# Reading a nanobody interface on a MoaD/ThiS family protein

The surface this nanobody covers is mostly loop, with a few strand and helix residues alongside, and it mixes acidic side chains with small nonpolar patches. It belongs to a MoaD/ThiS family protein from Methanomicrobiaceae. Every structure and effect described here comes from computer prediction, not from measurement.

Target sequence: MPGLRPSACDDGGDQSMKIHIRAFARFREDFGERTDLTVPDACTLPDALRELTALKGHPETLFDDDGAVKDFVLVMVGGERLAPEDRHARLLAEGDEIVIYPPVSGG

Starting nanobody: QVQLQESGGGLVQAGGSLRLSCAASGTLASFNPMGWYRQAPGKERELVAGISNRGRTKYADSVKSRFTISRDNAKNTVYLQMNSLKPEDTAVYYCAAYQRGPTDSSYWGQGTQVTVSS

Residues are numbered sequentially along each chain, not by an antibody scheme. At the start, the binder's CDR2 loop lies against the target's Gln15, Asp41 and Asp47. Its CDR1, CDR3 and framework meet the target between Asp86 and Asp96. All mutations are in the binder, and each design is built on, and compared with, the best design so far.

## 1. P33V and N53S

Do P33V and N53S increase binding, decrease it or leave it unchanged? Predicted binding decreases. In CDR1, Pro33 rests on the target's Leu91 and Ala93, while valine keeps only Leu91. Position 53 in CDR2 has no lasting contact either way. The binder's Asn32 picks up Ala93 and its Lys58 picks up the target's Ala42, so the contacts do not clearly explain the drop.

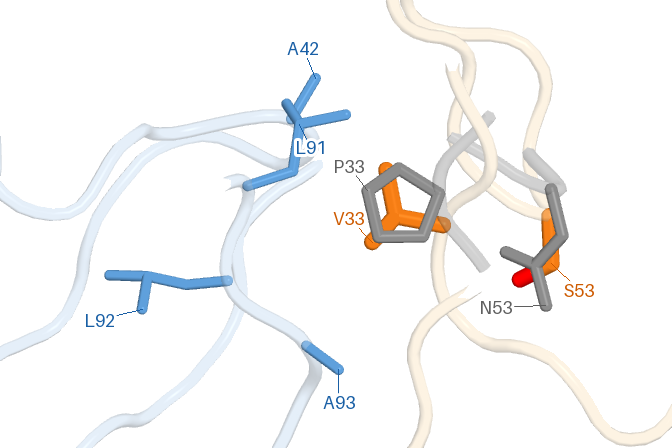
P33V and N53S, with old side chains in gray, new ones in orange and the target's Ala42, Leu91, Leu92 and Ala93 in blue. These views use one predicted model apiece and draw its polar contacts as dashes; the text counts only contacts that most of the models share.

## 2. Y98W and P102E

Do Y98W and P102E weaken or strengthen the binder's grip? They strengthen it in the model. Tyr98 in CDR3 lies against the target's Arg90, and the larger tryptophan ring reaches Leu91 too. Position 102 stays clear of the target, so the extra nonpolar contact is a plausible, though not isolated, cause. Both mutations carry forward.

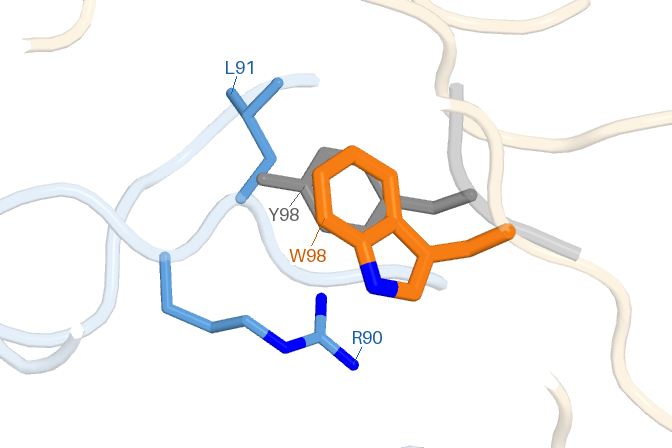
Y98W beside the target's Arg90 and Leu91.

## 3. P33D and G50S

Is there a binding penalty from P33D and G50S? Yes, a large predicted one, and the binder has no reliable placement. Pro33 had been lying on the target's Leu91 and Leu92, poor company for a charged aspartate. Gly50 in CDR2 had grazed the target's Ala42 and Leu91, where even serine may be crowded.

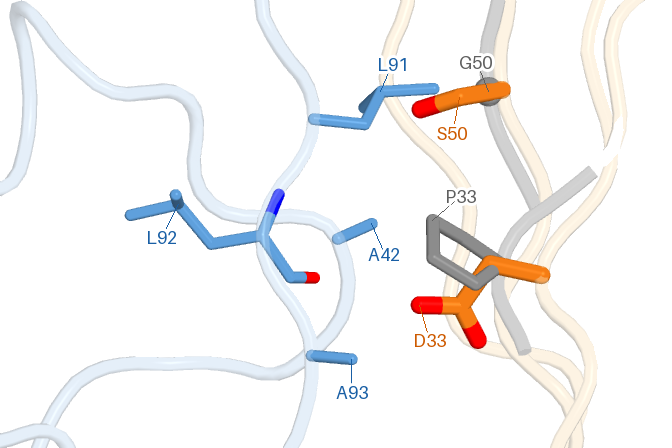
P33D and G50S laid onto the earlier pose, near the target's Ala42, Leu91, Leu92 and Ala93.

## 4. N32I, G35L and R54H

Does the nanobody bind better with N32I, G35L and R54H? No, it is predicted to bind far worse, with no trustworthy pose. Arg54 in CDR2 had formed a salt bridge with the target's Asp41 and hydrogen bonds to the backbone from Asp14 to Ser16. Histidine is shorter and mostly neutral. In CDR1, Asn32 had brushed the target's Ala93 and Glu94, and Gly35 its Leu91, so added bulk could also contribute.

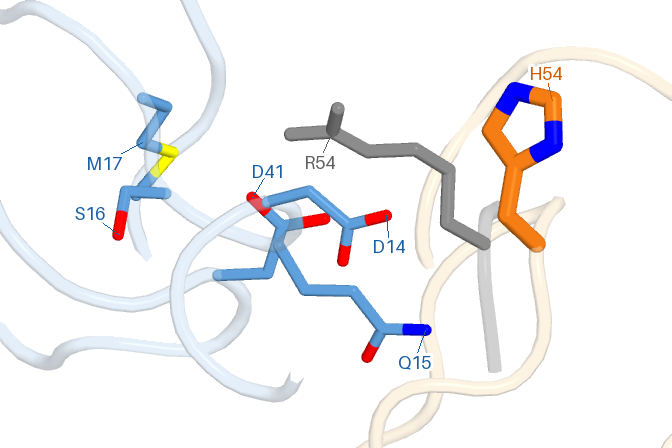
R54H laid onto the earlier pose, with the target's Asp14 to Met17 and Asp41.

## 5. G50Y, D104E and S106T

Does the variant with G50Y, D104E and S106T enhance binding? No, modelled binding falls sharply and the pose becomes uncertain. The CDR3 changes are conservative: position 104 stays acidic, having sat near the target's Asp96, and Ser106 had only skimmed its Glu80. The likelier problem is a tyrosine ring where Gly50 sat close to the target's Ala42 and Leu91.

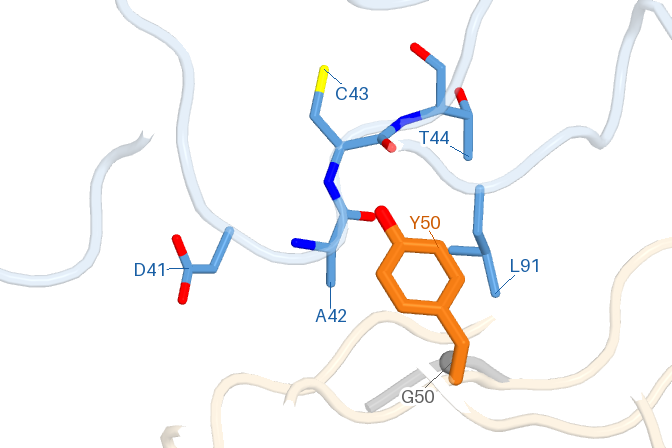
G50Y laid onto the earlier pose, with the target's Asp41 to Thr44 and Leu91.

## 6. N32F, G55P and R100P

Should we expect N32F, G55P and R100P to improve, impair or maintain binding? They likely impair it severely, and no convincing pose emerges. Proline cannot reproduce Arg100's salt bridge to the target's Asp96 or its hydrogen bond to the Gly95 backbone. Another proline may strain CDR2 near the target's Gln15, while Phe32 adds bulk by its Ala93 and Glu94. These effects cannot be separated.

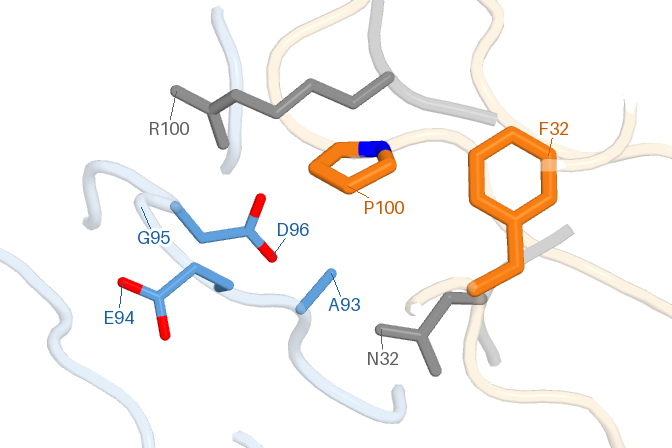
R100P and N32F with the target's Ala93 to Asp96.

## 7. R100N and D104N

With R100N and D104N, is binding increased, decreased or unchanged? It is computed to be about unchanged. Asn100 gives up the salt bridge to the target's Asp96 and merely brushes Ala93 and Glu94. Asn104 removes a negative charge from beside that same Asp96. Lost attraction and relieved repulsion may cancel, or neither may matter much. The design is not adopted.

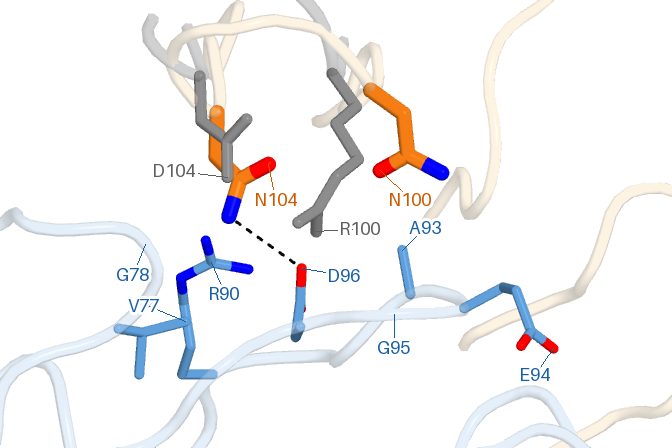
R100N and D104N with the target's Val77, Gly78, Arg90 and Ala93 to Asp96.

## 8. R54H

Does R54H alone weaken or strengthen the grip? It greatly weakens the predicted grip. Histidine hydrogen-bonds to the target's Asp41, but the salt bridge and the contacts with Asp14, Gln15 and Ser16 disappear. A new backbone hydrogen bond from the binder's Asp104 to the target's Gly78 does not compensate. This isolates position 54, where arginine's reach and charge appear to tie separate target segments together.

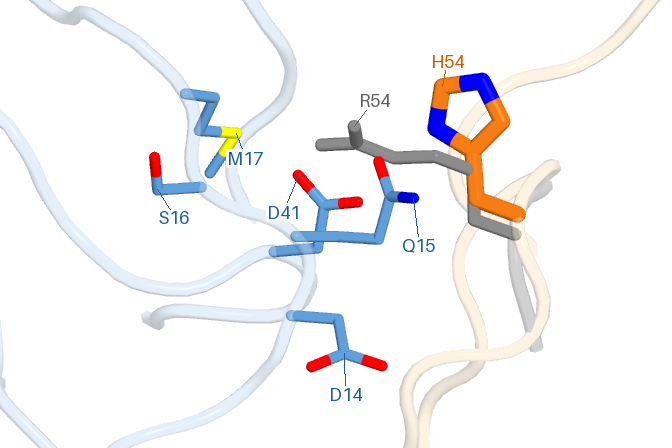
R54H with the target's Asp14 to Met17 and Asp41.

## 9. G50P and R54E

Do G50P and R54E cost any binding? Yes, the predicted cost is heavy, and the model cannot place the binder with confidence. Glutamate puts a negative charge where Arg54 paired with the target's Asp41, which should repel. Proline also adds a rigid ring at position 50, next to the target's Ala42 and Leu91.

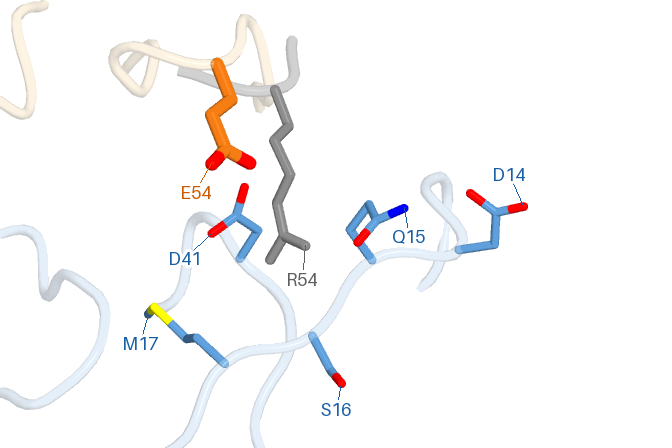
R54E with the target's Asp14 to Met17 and Asp41.

## 10. S52D and S106T

Is binding better with S52D and S106T? No, it is predicted to be worse. Ser52 in CDR2 hydrogen-bonds to the target's Asp41, but aspartate loses that contact, plausibly through charge repulsion. The pose shifts, and the binder's Arg54 loses its packing on the target's Gln15 and its bond to Ser16. Thr106 gains a hydrogen bond to the target's Glu80, apparently too little to offset this.

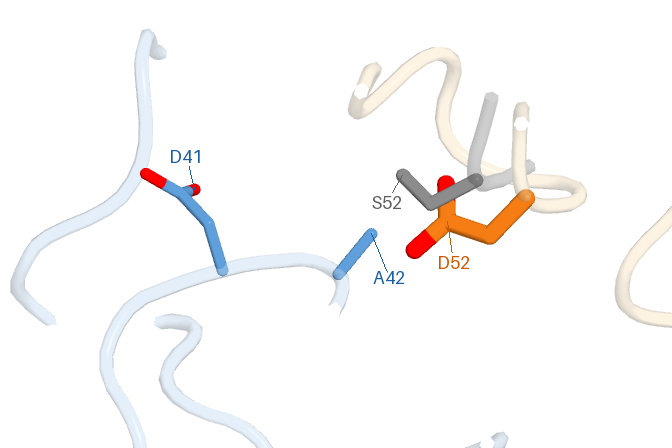
S52D beside the target's Asp41 and Ala42.

## 11. P33V, G101A and D104S

Do P33V, G101A and D104S enhance binding? Yes, the model predicts that they do. Val33 covers the target's Leu91 and Ala93, where proline covered Leu91 and Leu92. Ser104 removes the like charge near the target's Asp96, and Ala101 makes no lasting contact. The target's Glu94 gains a backbone hydrogen bond from the binder's Asn32 and a salt bridge with Arg54.

P33V was also part of the weaker first design, so its value may depend on context, and no single mutation can take the credit. All three carry forward.

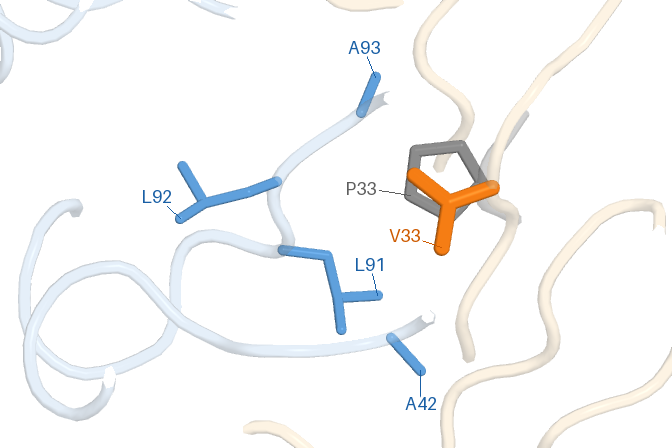
P33V with the target's Ala42, Leu91, Leu92 and Ala93.

## 12. V33H and R100G

Are V33H and R100G likely to improve, impair or maintain binding? They are expected to impair it badly, leaving no dependable pose. Histidine is bulkier and more polar than the valine that fits against the target's Leu91 and Ala93. Glycine removes Arg100's contact with the target's Glu94 and may loosen CDR3. Asparagine was tolerated there earlier, which points tentatively to position 33.

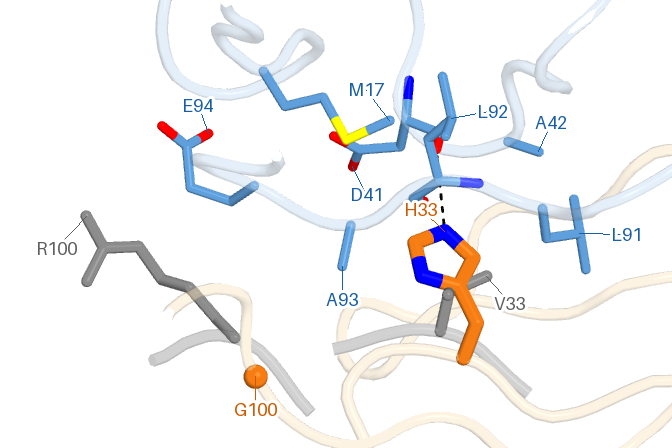
V33H and R100G with the target's Met17, Asp41, Ala42 and Leu91 to Glu94.

## 13. K58F, W98Y and Q99R

Does binding rise, fall or hold with K58F, W98Y and Q99R? It falls steeply in the prediction. Phe58 in CDR2 still touches the target's Thr44 but loses lysine's contact with Ala42 and its salt bridge to Asp47. Tyr98 keeps the target's Arg90 and Leu91, and Arg99 finds no stable partner. The lost charge pair is a reasonable suspect, though the binder's Asn32, Tyr37 and Arg54 also lose contacts.

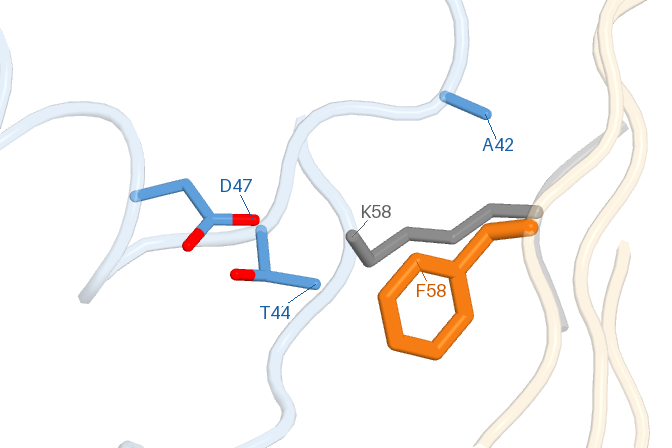
K58F with the target's Ala42, Thr44 and Asp47.

## 14. E102P

Does E102P loosen or tighten the grip? It tightens the modelled grip, and this return to the original proline carries forward. Neither residue makes a lasting target contact, so direct interactions do not explain the gain. Proline may steady CDR3, or shedding a negative charge may suit this acidic surface. The result also hints that Y98W drove the gain in design 2.

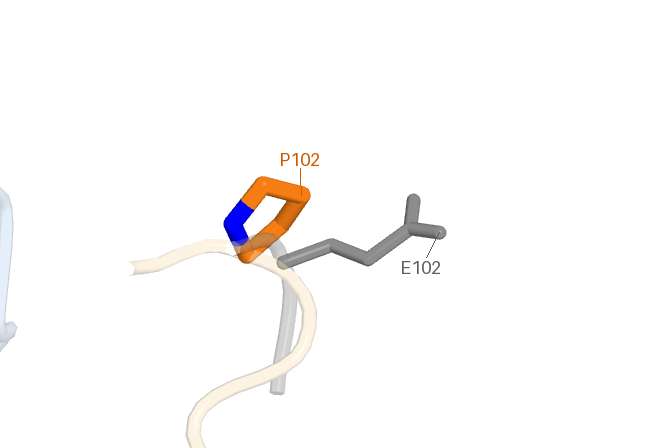
E102P, with no target residue close enough to be drawn.

## 15. G55Y

Does G55Y carry a binding penalty? None is predicted, and no bonus either. Gly55 in CDR2 only grazes the target's Gln15, and tyrosine finds nothing to hold, presumably because it points into solvent. The best design so far keeps its glycine.

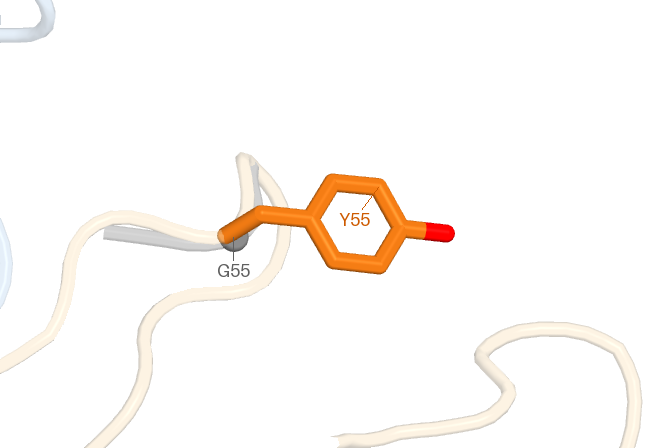
G55Y, with no target residue near enough to appear.

## 16. S52G, S104N and S106F

Do S52G, S104N and S106F make a better binder? No, a far worse one by prediction. Glycine lacks the hydroxyl with which Ser52 bonds to the target's Asp41. Asn104 gains a hydrogen bond to the target's Gly78 backbone and Phe106 settles against Arg90, but the binder's Asn32 lets go of Glu94 and Val33 of Ala93. The new CDR3 contacts seem a poor trade.

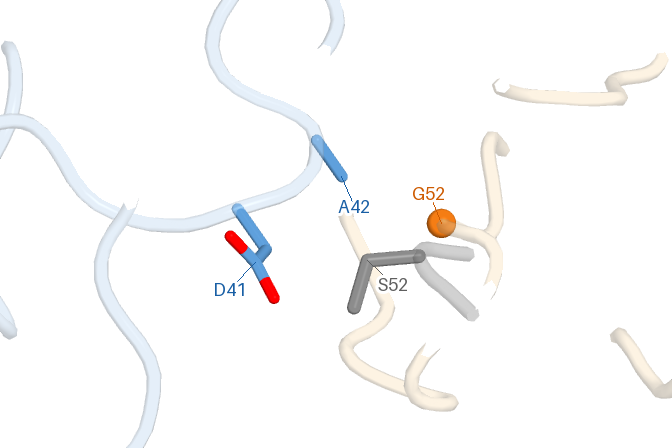
S52G beside the target's Asp41 and Ala42.

## 17. G50D, R54I and K58N

Does combining G50D, R54I and K58N enhance binding? No, computed binding drops sharply, with no credible pose. Isoleucine and asparagine cannot replace the salt bridges from Arg54 to the target's Asp41 and Glu94, or from Lys58 to its Asp47. Asp50 also brings a charge next to the target's nonpolar Leu91.

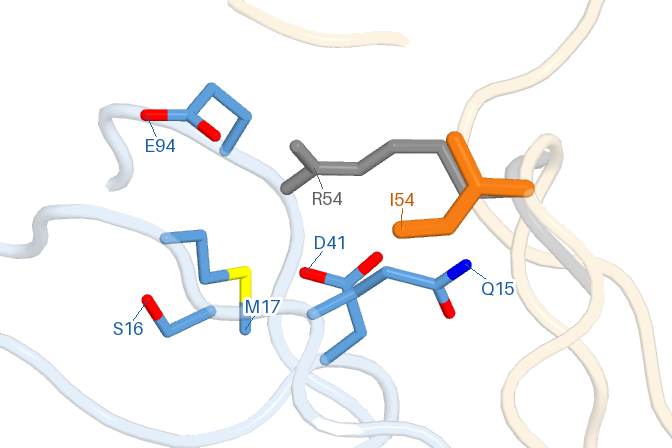
R54I laid onto the earlier pose, with the target's Gln15 to Met17, Asp41 and Glu94.

## 18. S52T, R56G and T57A

Would S52T, R56G and T57A improve, impair or maintain binding? They likely impair it greatly. Thr52 keeps the hydrogen bond to the target's Asp41, and Ala57 just brushes Ala42. Gly56 bonds to Asp41 through its backbone but loses arginine's packing on the target's Pro40 and Asp41 and its bond to the Gly13 backbone. That loss may be the main cause, although the binder's Asn32 and Tyr37 also lose hydrogen bonds.

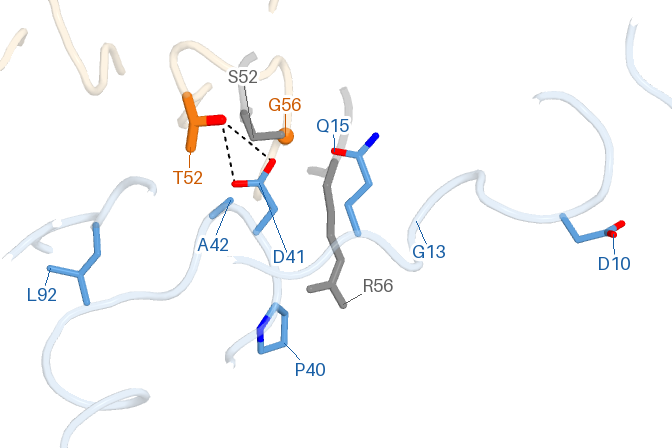
R56G and S52T with the target's Gly13, Gln15, Pro40, Asp41 and Ala42.

## 19. G50L and R54I

Do G50L and R54I raise binding, lower it or leave it alone? Predicted binding is far lower, and the binder's position is unresolved. Leucine might seem a match for the target's Leu91, but there may be no room for it. Ile54 can offer neither arginine's charge to the target's Asp41 and Glu94 nor its side-chain hydrogen bonds.

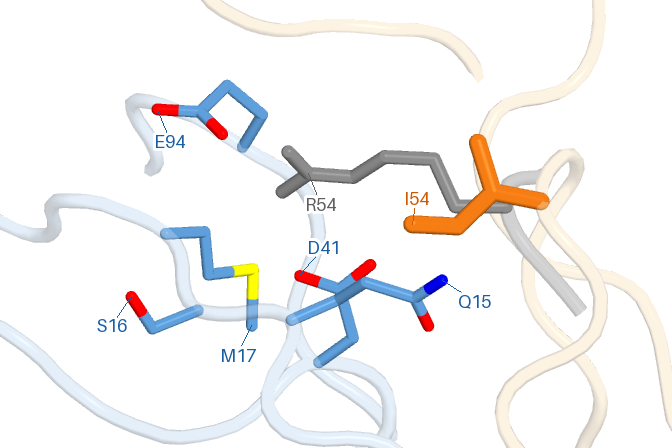
R54I overlaid on the earlier pose, near the target's Gln15 to Met17, Asp41 and Glu94.

## What this target wants

Design 14 is the best overall, with a confidently modelled interface and far better predicted binding than the start. It carries P33V, Y98W, G101A and D104S.

Final nanobody: QVQLQESGGGLVQAGGSLRLSCAASGTLASFNVMGWYRQAPGKERELVAGISNRGRTKYADSVKSRFTISRDNAKNTVYLQMNSLKPEDTAVYYCAAWQRAPTSSSYWGQGTQVTVSS

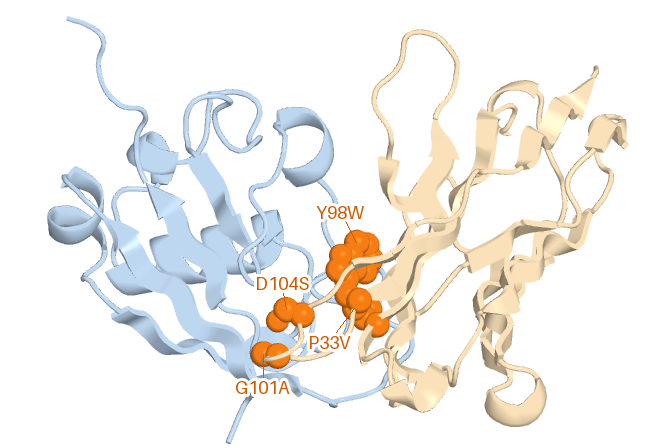
The final complex, with the target in pale blue, the binder in pale orange and the side chains that differ from the start as orange spheres.

The predictions favor a positively charged CDR2. Arg54 has the clearest support, pairing with the target's Asp41 and Glu94 while holding the backbone at Gln15 and Ser16. Designs changed at several positions also suggest keeping Ser52's hydroxyl at Asp41, Arg56's long side chain over Pro40 and Lys58's charge at Asp47.

Around the target's Leu91, they favor nonpolar cover from a compact Val33, a broad Trp98 and the framework's Tyr37 and Leu47, the last two untested by mutation. The binder's Asn32 and Ala101 hydrogen-bond to the target's Glu94 backbone in the final model. Proline beats glutamate at binder position 102, and the best design has a neutral residue at 104.

The predictions argue against acidic residues facing the target's Asp41, charged or bulky polar residues at binder position 33, and any side chain at position 50. Every replacement of Gly50 came with the loss of a reliable pose, although none was tried alone.